# Recognition of an SMI1 / KNR4 family protein by a minibinder

The surface covered on this target, an SMI1 / KNR4 family protein from Eubacteriales, combines a helix bearing aromatic and aliphatic side chains with neighboring loops and several acidic groups. An 84-residue minibinder lies against it, mainly through its second helix.

Target sequence: MWEIYLQQIREEKELYDEEINSGASEKEIYELVTTAKEKWNMEIPQQYLDVLSRINGIEFNGFILYGVDQYLLEHEMKQLVYGLLEFNHIWYENEKQREYLFLGESNISWYVYQYKNQCYMELDQPSGREIHRFRNFYEMFDKVLDEAIKG

Starting binder sequence: MEELIRKLEEDPDFAMNFVVALKGQRVKGRAKNKKEAVEVIKQALKERYGMDLSDDEAEELFDKGIEFYEEQGLMDDEVERLRN

Backbone model:
């Protein structure tokens, strides 16, 4: 479903002479993974990386998916990229947030991977209360994109 | 409103996340100063909880969050810019 939703988003942005980002290259994703491991001891789930190879971050109707940080990219993206490493650095100012990898956000939610249970979650921003739990990244991404398109 | 003030005063994790979320908004260019931060707070609370806060109520929440952050010794350039 998420691929269909991305095509709908691409078409809608084209009506306003806007484009969505291209996918990050294998080299750019390697740089992200390596930097995350070396600087932060962060592991990044493969399903999220697979999506980044198709679209390096997105902002649509309040939803933001983080992508490969701009300083790790060899080419400019069409939209501003909200960097995965940059925003996790901000969120990790609260040490308790380190149990998660933050993958995206809206005005009212964080969208995360929880290392302990290897699951994905929507958390209330700022309380951190669990709103939804998902078994895999695509299940979460489908829900968020559906909500962003309908809203 | 009273519950949110209580959480900011009594729940350090909530208070920390409240301020950190505002920092995130500033980094995204959505809260350049206190006035815009107040608007961000109003919008988020309306969207999540259906609350229609006044500017003064949202400013009170902002001030309480910043007070907490300052008491933790964590003030930095990004948060200082939000005060103005």
């Amino acid at each position: 479903m998420w691929e269909i939703y991305l095509q709908q988003i691409r078409e809608e942005k084209e009506l306003y002479d806007e484009e969505i980002n291209s996918g990050a290259s294998e080299k750019e994703i390697y740089e992200l993974v390596t930097t995350a491991k070396e600087k932060w001891n962060m592991e990044i789930p493969q399903q999220y990386l697979d999506v980044l190879s198709r679209i390096n971050g997105i902002e649509f109707n309040g939803f933001i998916l983080y992508g490969v940080d701009q300083y790790l990219l060899e080419h400019e993206m069409k939209q501003l990229v909200y960097g995965l490493l940059e925003f996790n650095h901000i969120w990790y100012e609260n040490e308790k947030q380190r149990e998660y990898l933050f993958l995206g956000e809206s005005n009212i939610s964080w969208y995360v991977y929880q290392y302990k249970n290897q699951c994905y979650m929507e958390l209330d921003q700022p309380s951190g209360r669990e709103i939804h739990r998902f078994r895999n990244f695509y299940e979460m991404f489908d829900k968020v994109l559906d909500e962003a398109i309908k809203g | 409103m009273e519950e949110l003030i209580r959480k900011l005063e009594e729940d350090p994790d909530f208070a920390m996340n409240f301020v950190v979320a505002l920092k995130g908004q500033r980094v995204k260019g959505r809260a350049k100063n206190k006035k815009e931060a107040v608007e961000v707070i109003k919008q988020a609370l309306k969207e999540r909880y259906g609350m229609d806060l006044s500017d003064d109520e949202a400013e009170e929440l902002f001030d309480k969050g910043i007070e907490f952050y300052e008491e933790q010794g964590l003030m930095d350039d990004e948060v200082e810019r939000l005060r103005n």

All structures and effects on binding described here come from computation, not from experiment. Each variant is compared with the reference, the best design up to that point, beginning with the starting binder.

## G24A

With G24A, in binder helix 2, the modelled interface improves greatly. Glycine only grazes target F87, I90 and W91, whereas alanine rests against W91. The methyl group probably fills a small hydrophobic space, and alanine also favors a helix more than glycine does. The gain comes despite losses elsewhere, including the salt bridge from binder R48 to target E122. This variant becomes the reference.

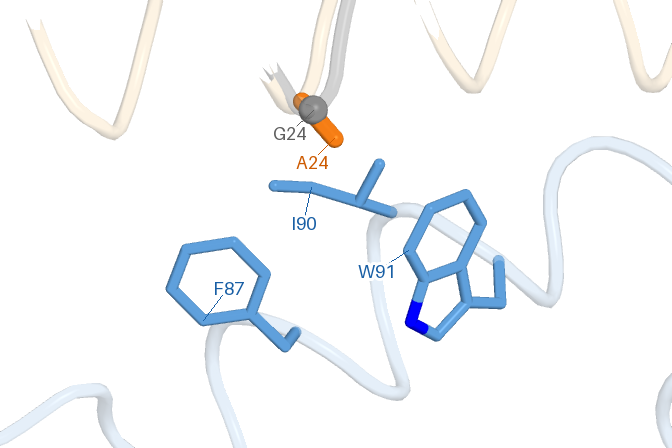
G24A beside target F87, I90 and W91, with the old residue in gray, the new one in orange and the target's residues in blue. Only one of the repeated predictions is pictured each time, with dashes for its possible hydrogen bonds; the description keeps to bonds found in a majority of the models.

## F14Y, V20L and K64V

Together, F14Y, V20L and K64V are predicted to stabilize the complex, and all are carried forward. Binder Y14 keeps the contacts with target P126 and S127, L20 keeps those with target I90, W91 and E93, and position 64 stays outside the interface. Binder A24 now also meets target F87. The larger leucine may fit the hydrophobic patch more closely, but the contributions cannot be separated.

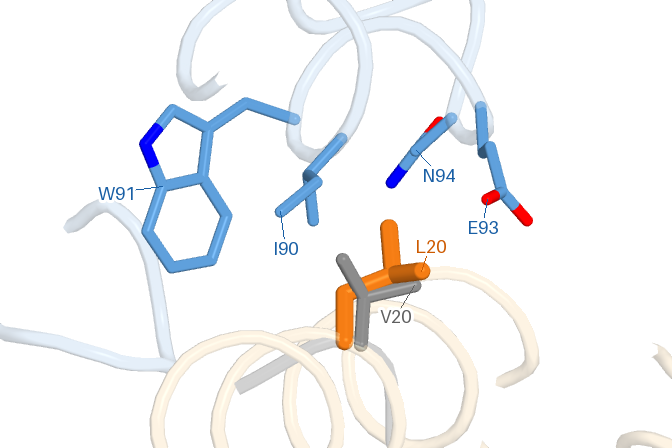
V20L with target I90, W91, E93 and N94.

## K23A

K23A is predicted to be very harmful. In the reference, this helix 2 lysine forms a salt bridge with target E93; with alanine, the binder cannot be placed reliably. The positive charge may both anchor the helix and offset repulsion between target E93 and nearby binder D76.

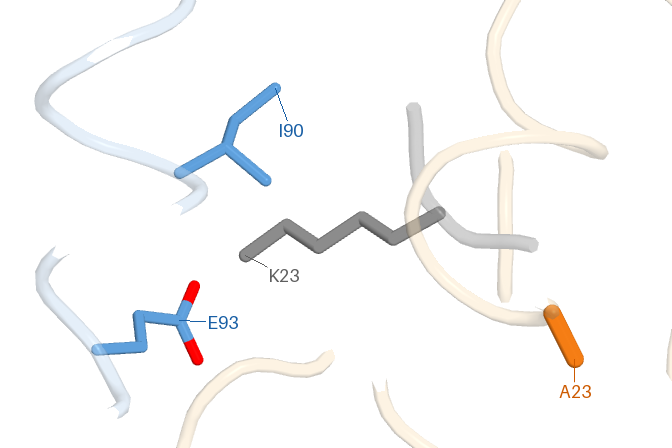
K23A laid onto the reference pose, with target I90 and E93.

## L20V, A21Y and K35E

The modelled interface deteriorates with L20V, A21Y and K35E. Binder V20 touches the same target residues as leucine, but binder A24 loses target F87, consistent with leucine supporting that contact. Binder Y21, despite its bulk, meets only target Q125, as alanine does, and position 35 has no lasting partner. No single change can be blamed, and none is kept.

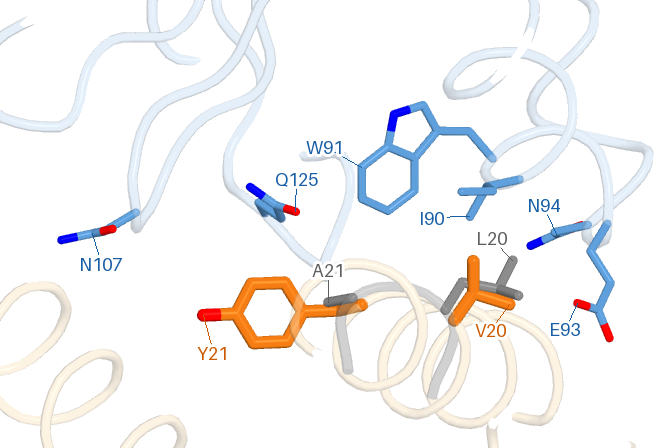
L20V and A21Y with target I90, W91, E93, N94, N107 and Q125.

## L20N and R48A

Combining L20N with R48A is predicted to destabilize the complex. Binder N20 retains target W91 but gives up I90 and E93, while A48 in helix 3 retains target I108 without the salt bridge to D124. Binder K23 and Y69 also lose their bonds to target E93. A polar amide is plausibly a poor substitute for leucine here, although this variant alone cannot assign the loss.

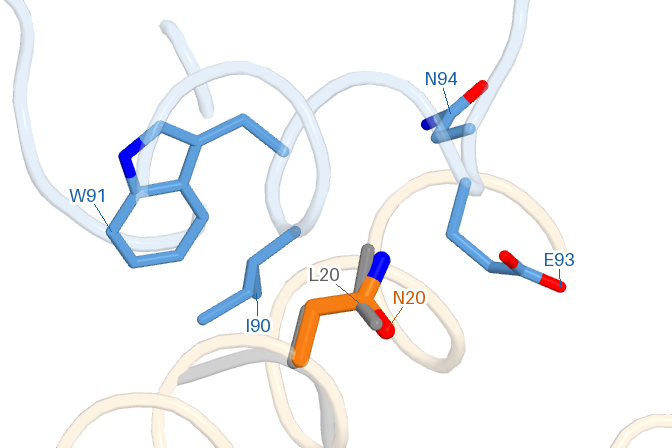
L20N with target I90, W91, E93 and N94.

## Q43L

Q43L leaves the modelled interface essentially unchanged and is not adopted. The glutamine in binder helix 3 only brushes target N107, and leucine finds no lasting contact, so there seems little to gain or lose.

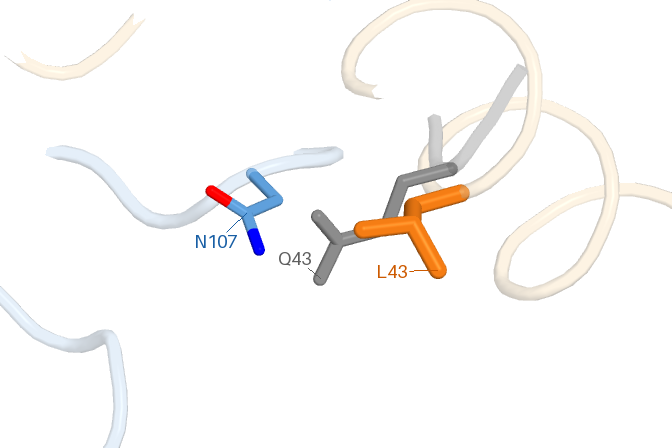
Q43L near target N107.

## R48A

On its own, R48A is predicted to be harmless, though the reference keeps arginine. Alanine still touches target I108, and the lost salt bridge to target D124 appears dispensable. This points to L20N as the likely source of harm in the earlier pair.

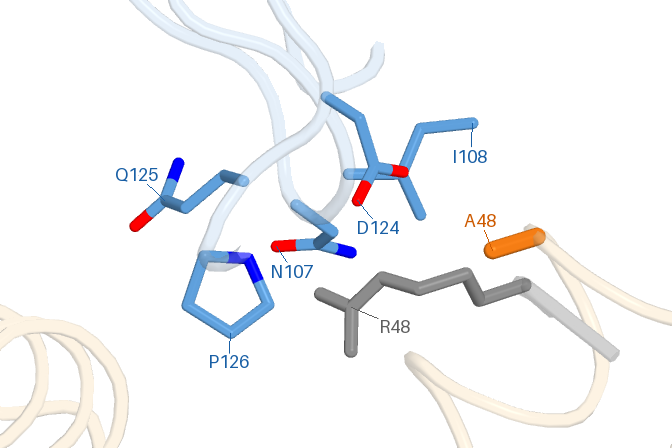
R48A with target N107, I108, D124, Q125 and P126.

## N17T

N17T is predicted to destabilize the complex severely. In helix 2, binder N17 hydrogen-bonds to target N94, Q97 and the backbone of P126, while lying against W110 and P126. With threonine, no dependable binding arrangement emerges. Its shorter, branched side chain probably cannot span the partners that an amide links by both donating and accepting hydrogen bonds.

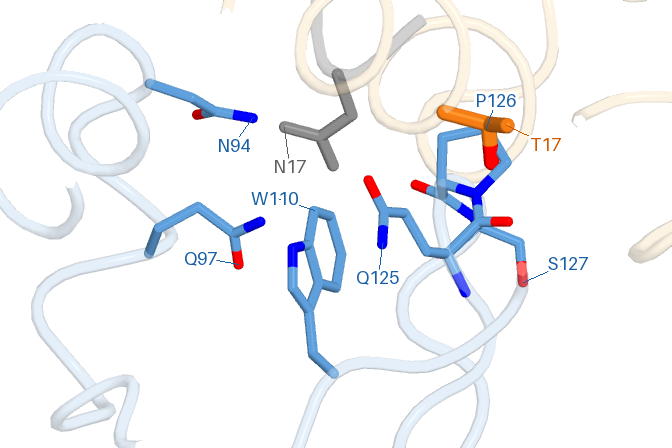
N17T laid onto the reference pose, with target residues including N94, Q97, W110 and P126.

## A24R, R48Y and Y49R

Under A24R, R48Y and Y49R, the modelled interface deteriorates sharply, and the binder's position becomes uncertain. In the reference, binder A24 sits against target F87 and W91, R48 meets target I108 and D124, and Y49 just reaches target D124. Crowding a long, charged arginine against the aromatic patch is a plausible cause, but the helix 3 changes may contribute.

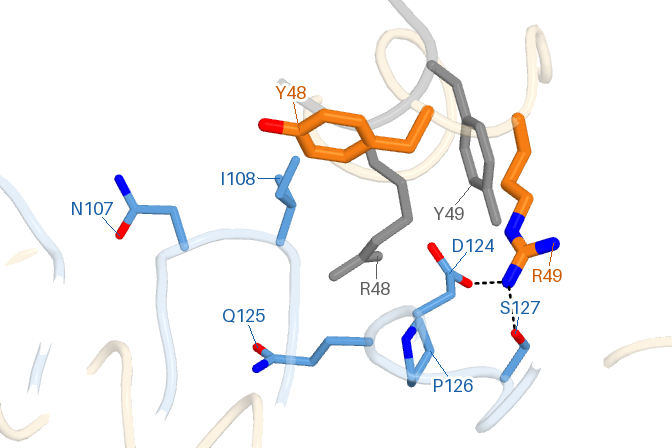
R48Y and Y49R with target residues including I108, D124 and Q125.

## N17F and R30F

The pair N17F and R30F is predicted to be highly harmful, leaving no trustworthy model of the complex. Phenylalanine can reproduce neither the hydrogen bonds of binder N17 nor the salt bridge from binder loop residue R30 to target E59. Given the result for N17T, the change at 17 may be enough to explain this.

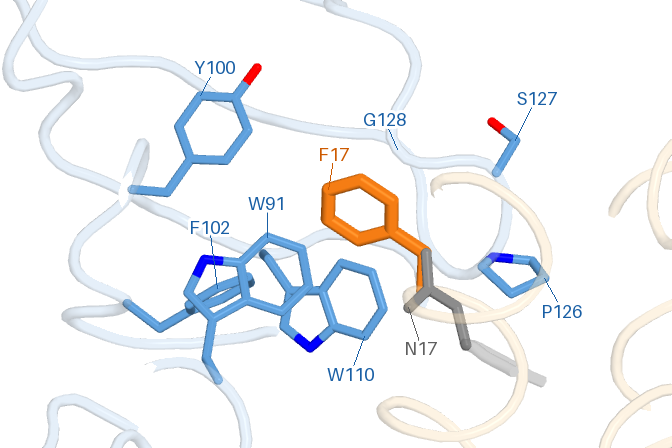
N17F with target residues including W91, Y100, F102, W110 and P126.

## N17T and K28W

N17T with K28W is predicted to destabilize the complex greatly. Binder K28 normally lies along target Y82 and F87 and pairs with E105, a charge that tryptophan cannot complement. The new contacts are too uncertain to read. Since N17T alone has a similar effect, the variant shows only that K28W does not rescue it.

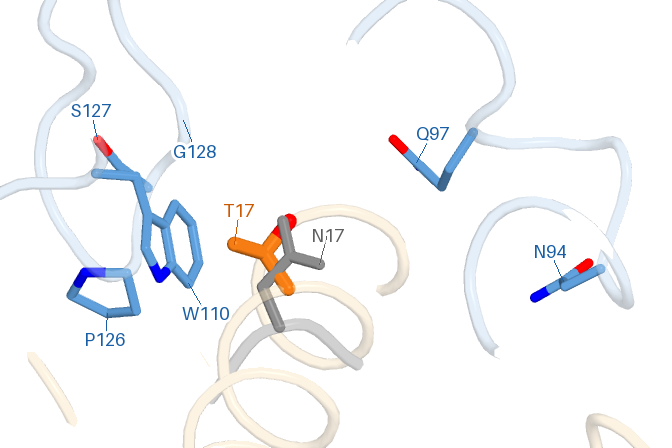
N17T with target N94, Q97, W110, P126, S127 and G128.

## N17G and L20E

With N17G and L20E, the modelled interface deteriorates markedly, and the binder shifts. Binder G17 loses the hydrogen bonds and merely skims target W110 and P126. Binder E20 touches target W91 and bonds to Q97 and the backbone of N94, but brings negative charge close to E93. Its new bonds apparently cannot make up for that repulsion and the missing asparagine.

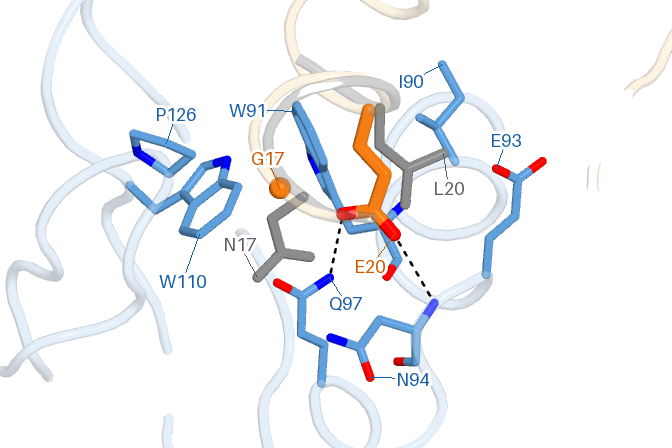
L20E and N17G with target I90, W91, E93, N94, Q97, W110 and P126.

## E36D and R81A

E36D and R81A are jointly predicted to be helpful, and this variant becomes the reference. Neither binder position, in helices 3 and 5 respectively, holds a contact with the target before or after, so the contacts do not explain the gain.

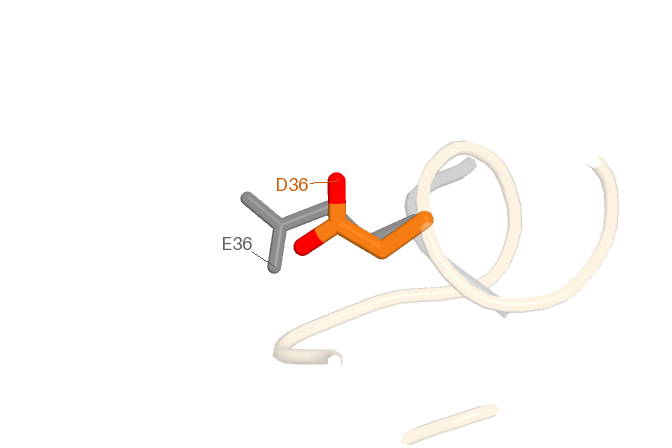
E36D, with no target residue close enough to draw.

## K7A

K7A, in binder helix 1, is predicted to be harmless but brings no benefit and is not kept. Neither side chain engages the target. Binder R48 comes near the similarly charged target R129, with no evident cost.

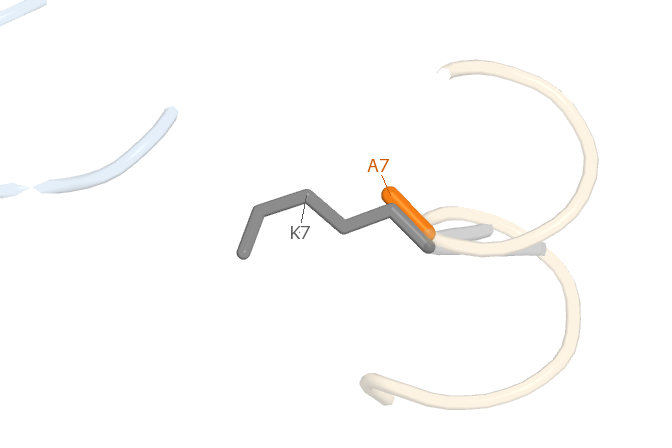
K7A, with no target residue within drawing range.

## R26V, Q43S and M51E

The modelled interface is about the same after R26V, Q43S and M51E, so the reference stands. These binder positions lack persistent target contacts in either form, which probably explains their tolerance of altered size and charge.

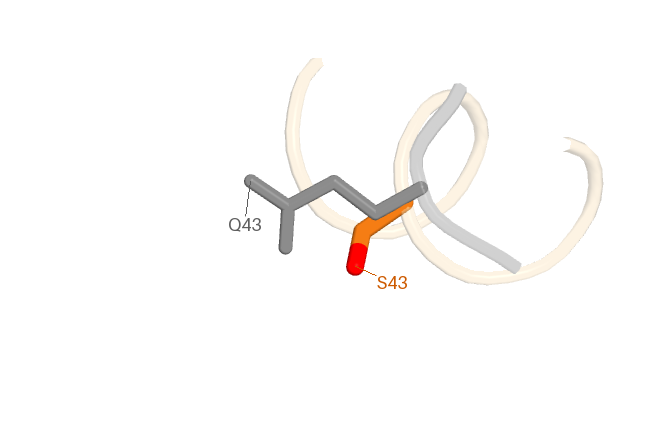
Q43S, with no target residue near enough to show.

## R48Q

R48Q is predicted to be harmless, without an advantage that would carry it forward. Glutamine loses contact with target I108, replaces the salt bridge to D124 with a hydrogen bond and, like the reference arginine, bonds to the backbone of Q125. As with alanine, positive charge appears unnecessary here.

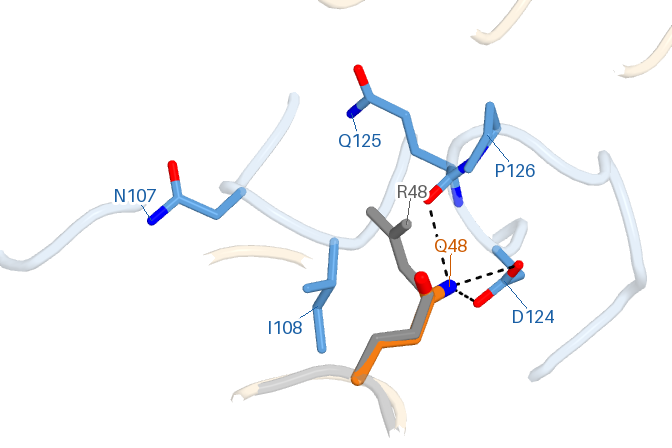
R48Q with target N107, I108, D124, Q125 and P126.

## M1P, I5L and M51E

M1P, I5L and M51E make no appreciable difference to the modelled interface and are not retained. They lie at the binder's amino terminus, in helix 1 and in a loop, where neither old nor new residues consistently reach the target.

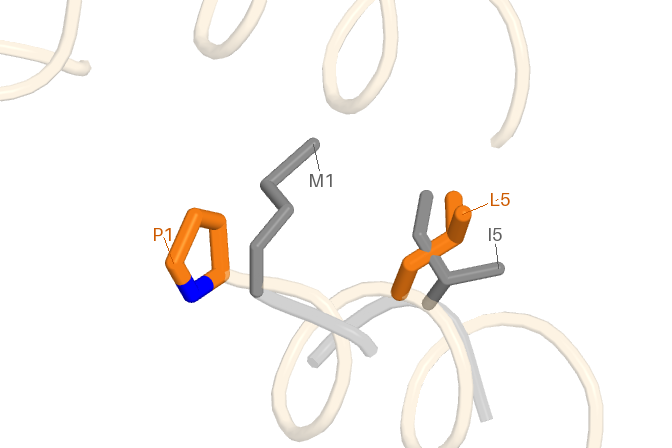
M1P and I5L, with no target residue close enough to draw.

## What this target wants from a binder

The best design carries F14Y, V20L, G24A, E36D, K64V and R81A, and its modelled interface is greatly improved over the start.

Final binder sequence: MEELIRKLEEDPDYAMNFVLALKAQRVKGRAKNKKDAVEVIKQALKERYGMDLSDDEAEELFDVGIEFYEEQGLMDDEVEALRN

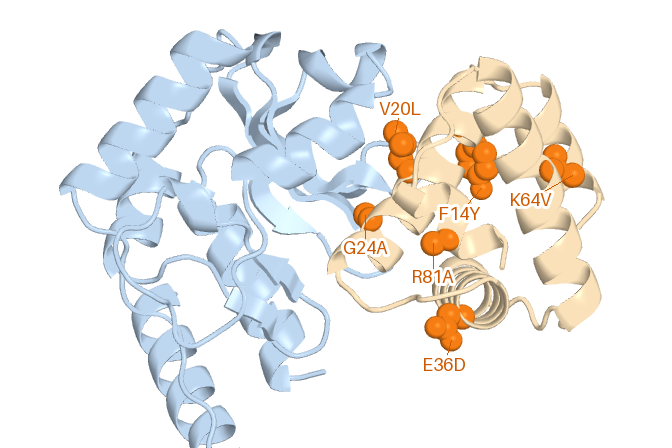
The final complex, with the target in pale blue, the binder in pale orange and side chains that differ from the start as orange spheres.

The predictions favor a binder whose second helix combines close hydrophobic fit with precise polar partners. Asparagine at 17 links target N94, Q97 and the P126 backbone, and lysine at 23 complements target E93. Alanine at 24 suits target F87 and W91, while an aliphatic residue at 20, probably best leucine, covers target I90 and W91. Binder D13, Y14, V27, K28 and R30 extend the interface, although their individual importance is untested.

The predictions disfavor replacing N17 or removing the charge at 23. Less certainly, because the evidence comes from combined changes, they also disfavor polar or acidic residues at 20 and a bulky, charged one at 24. Binder position 48 accepts alanine or glutamine, so a salt bridge at target D124 appears optional, whereas the one at target E93 is worth preserving.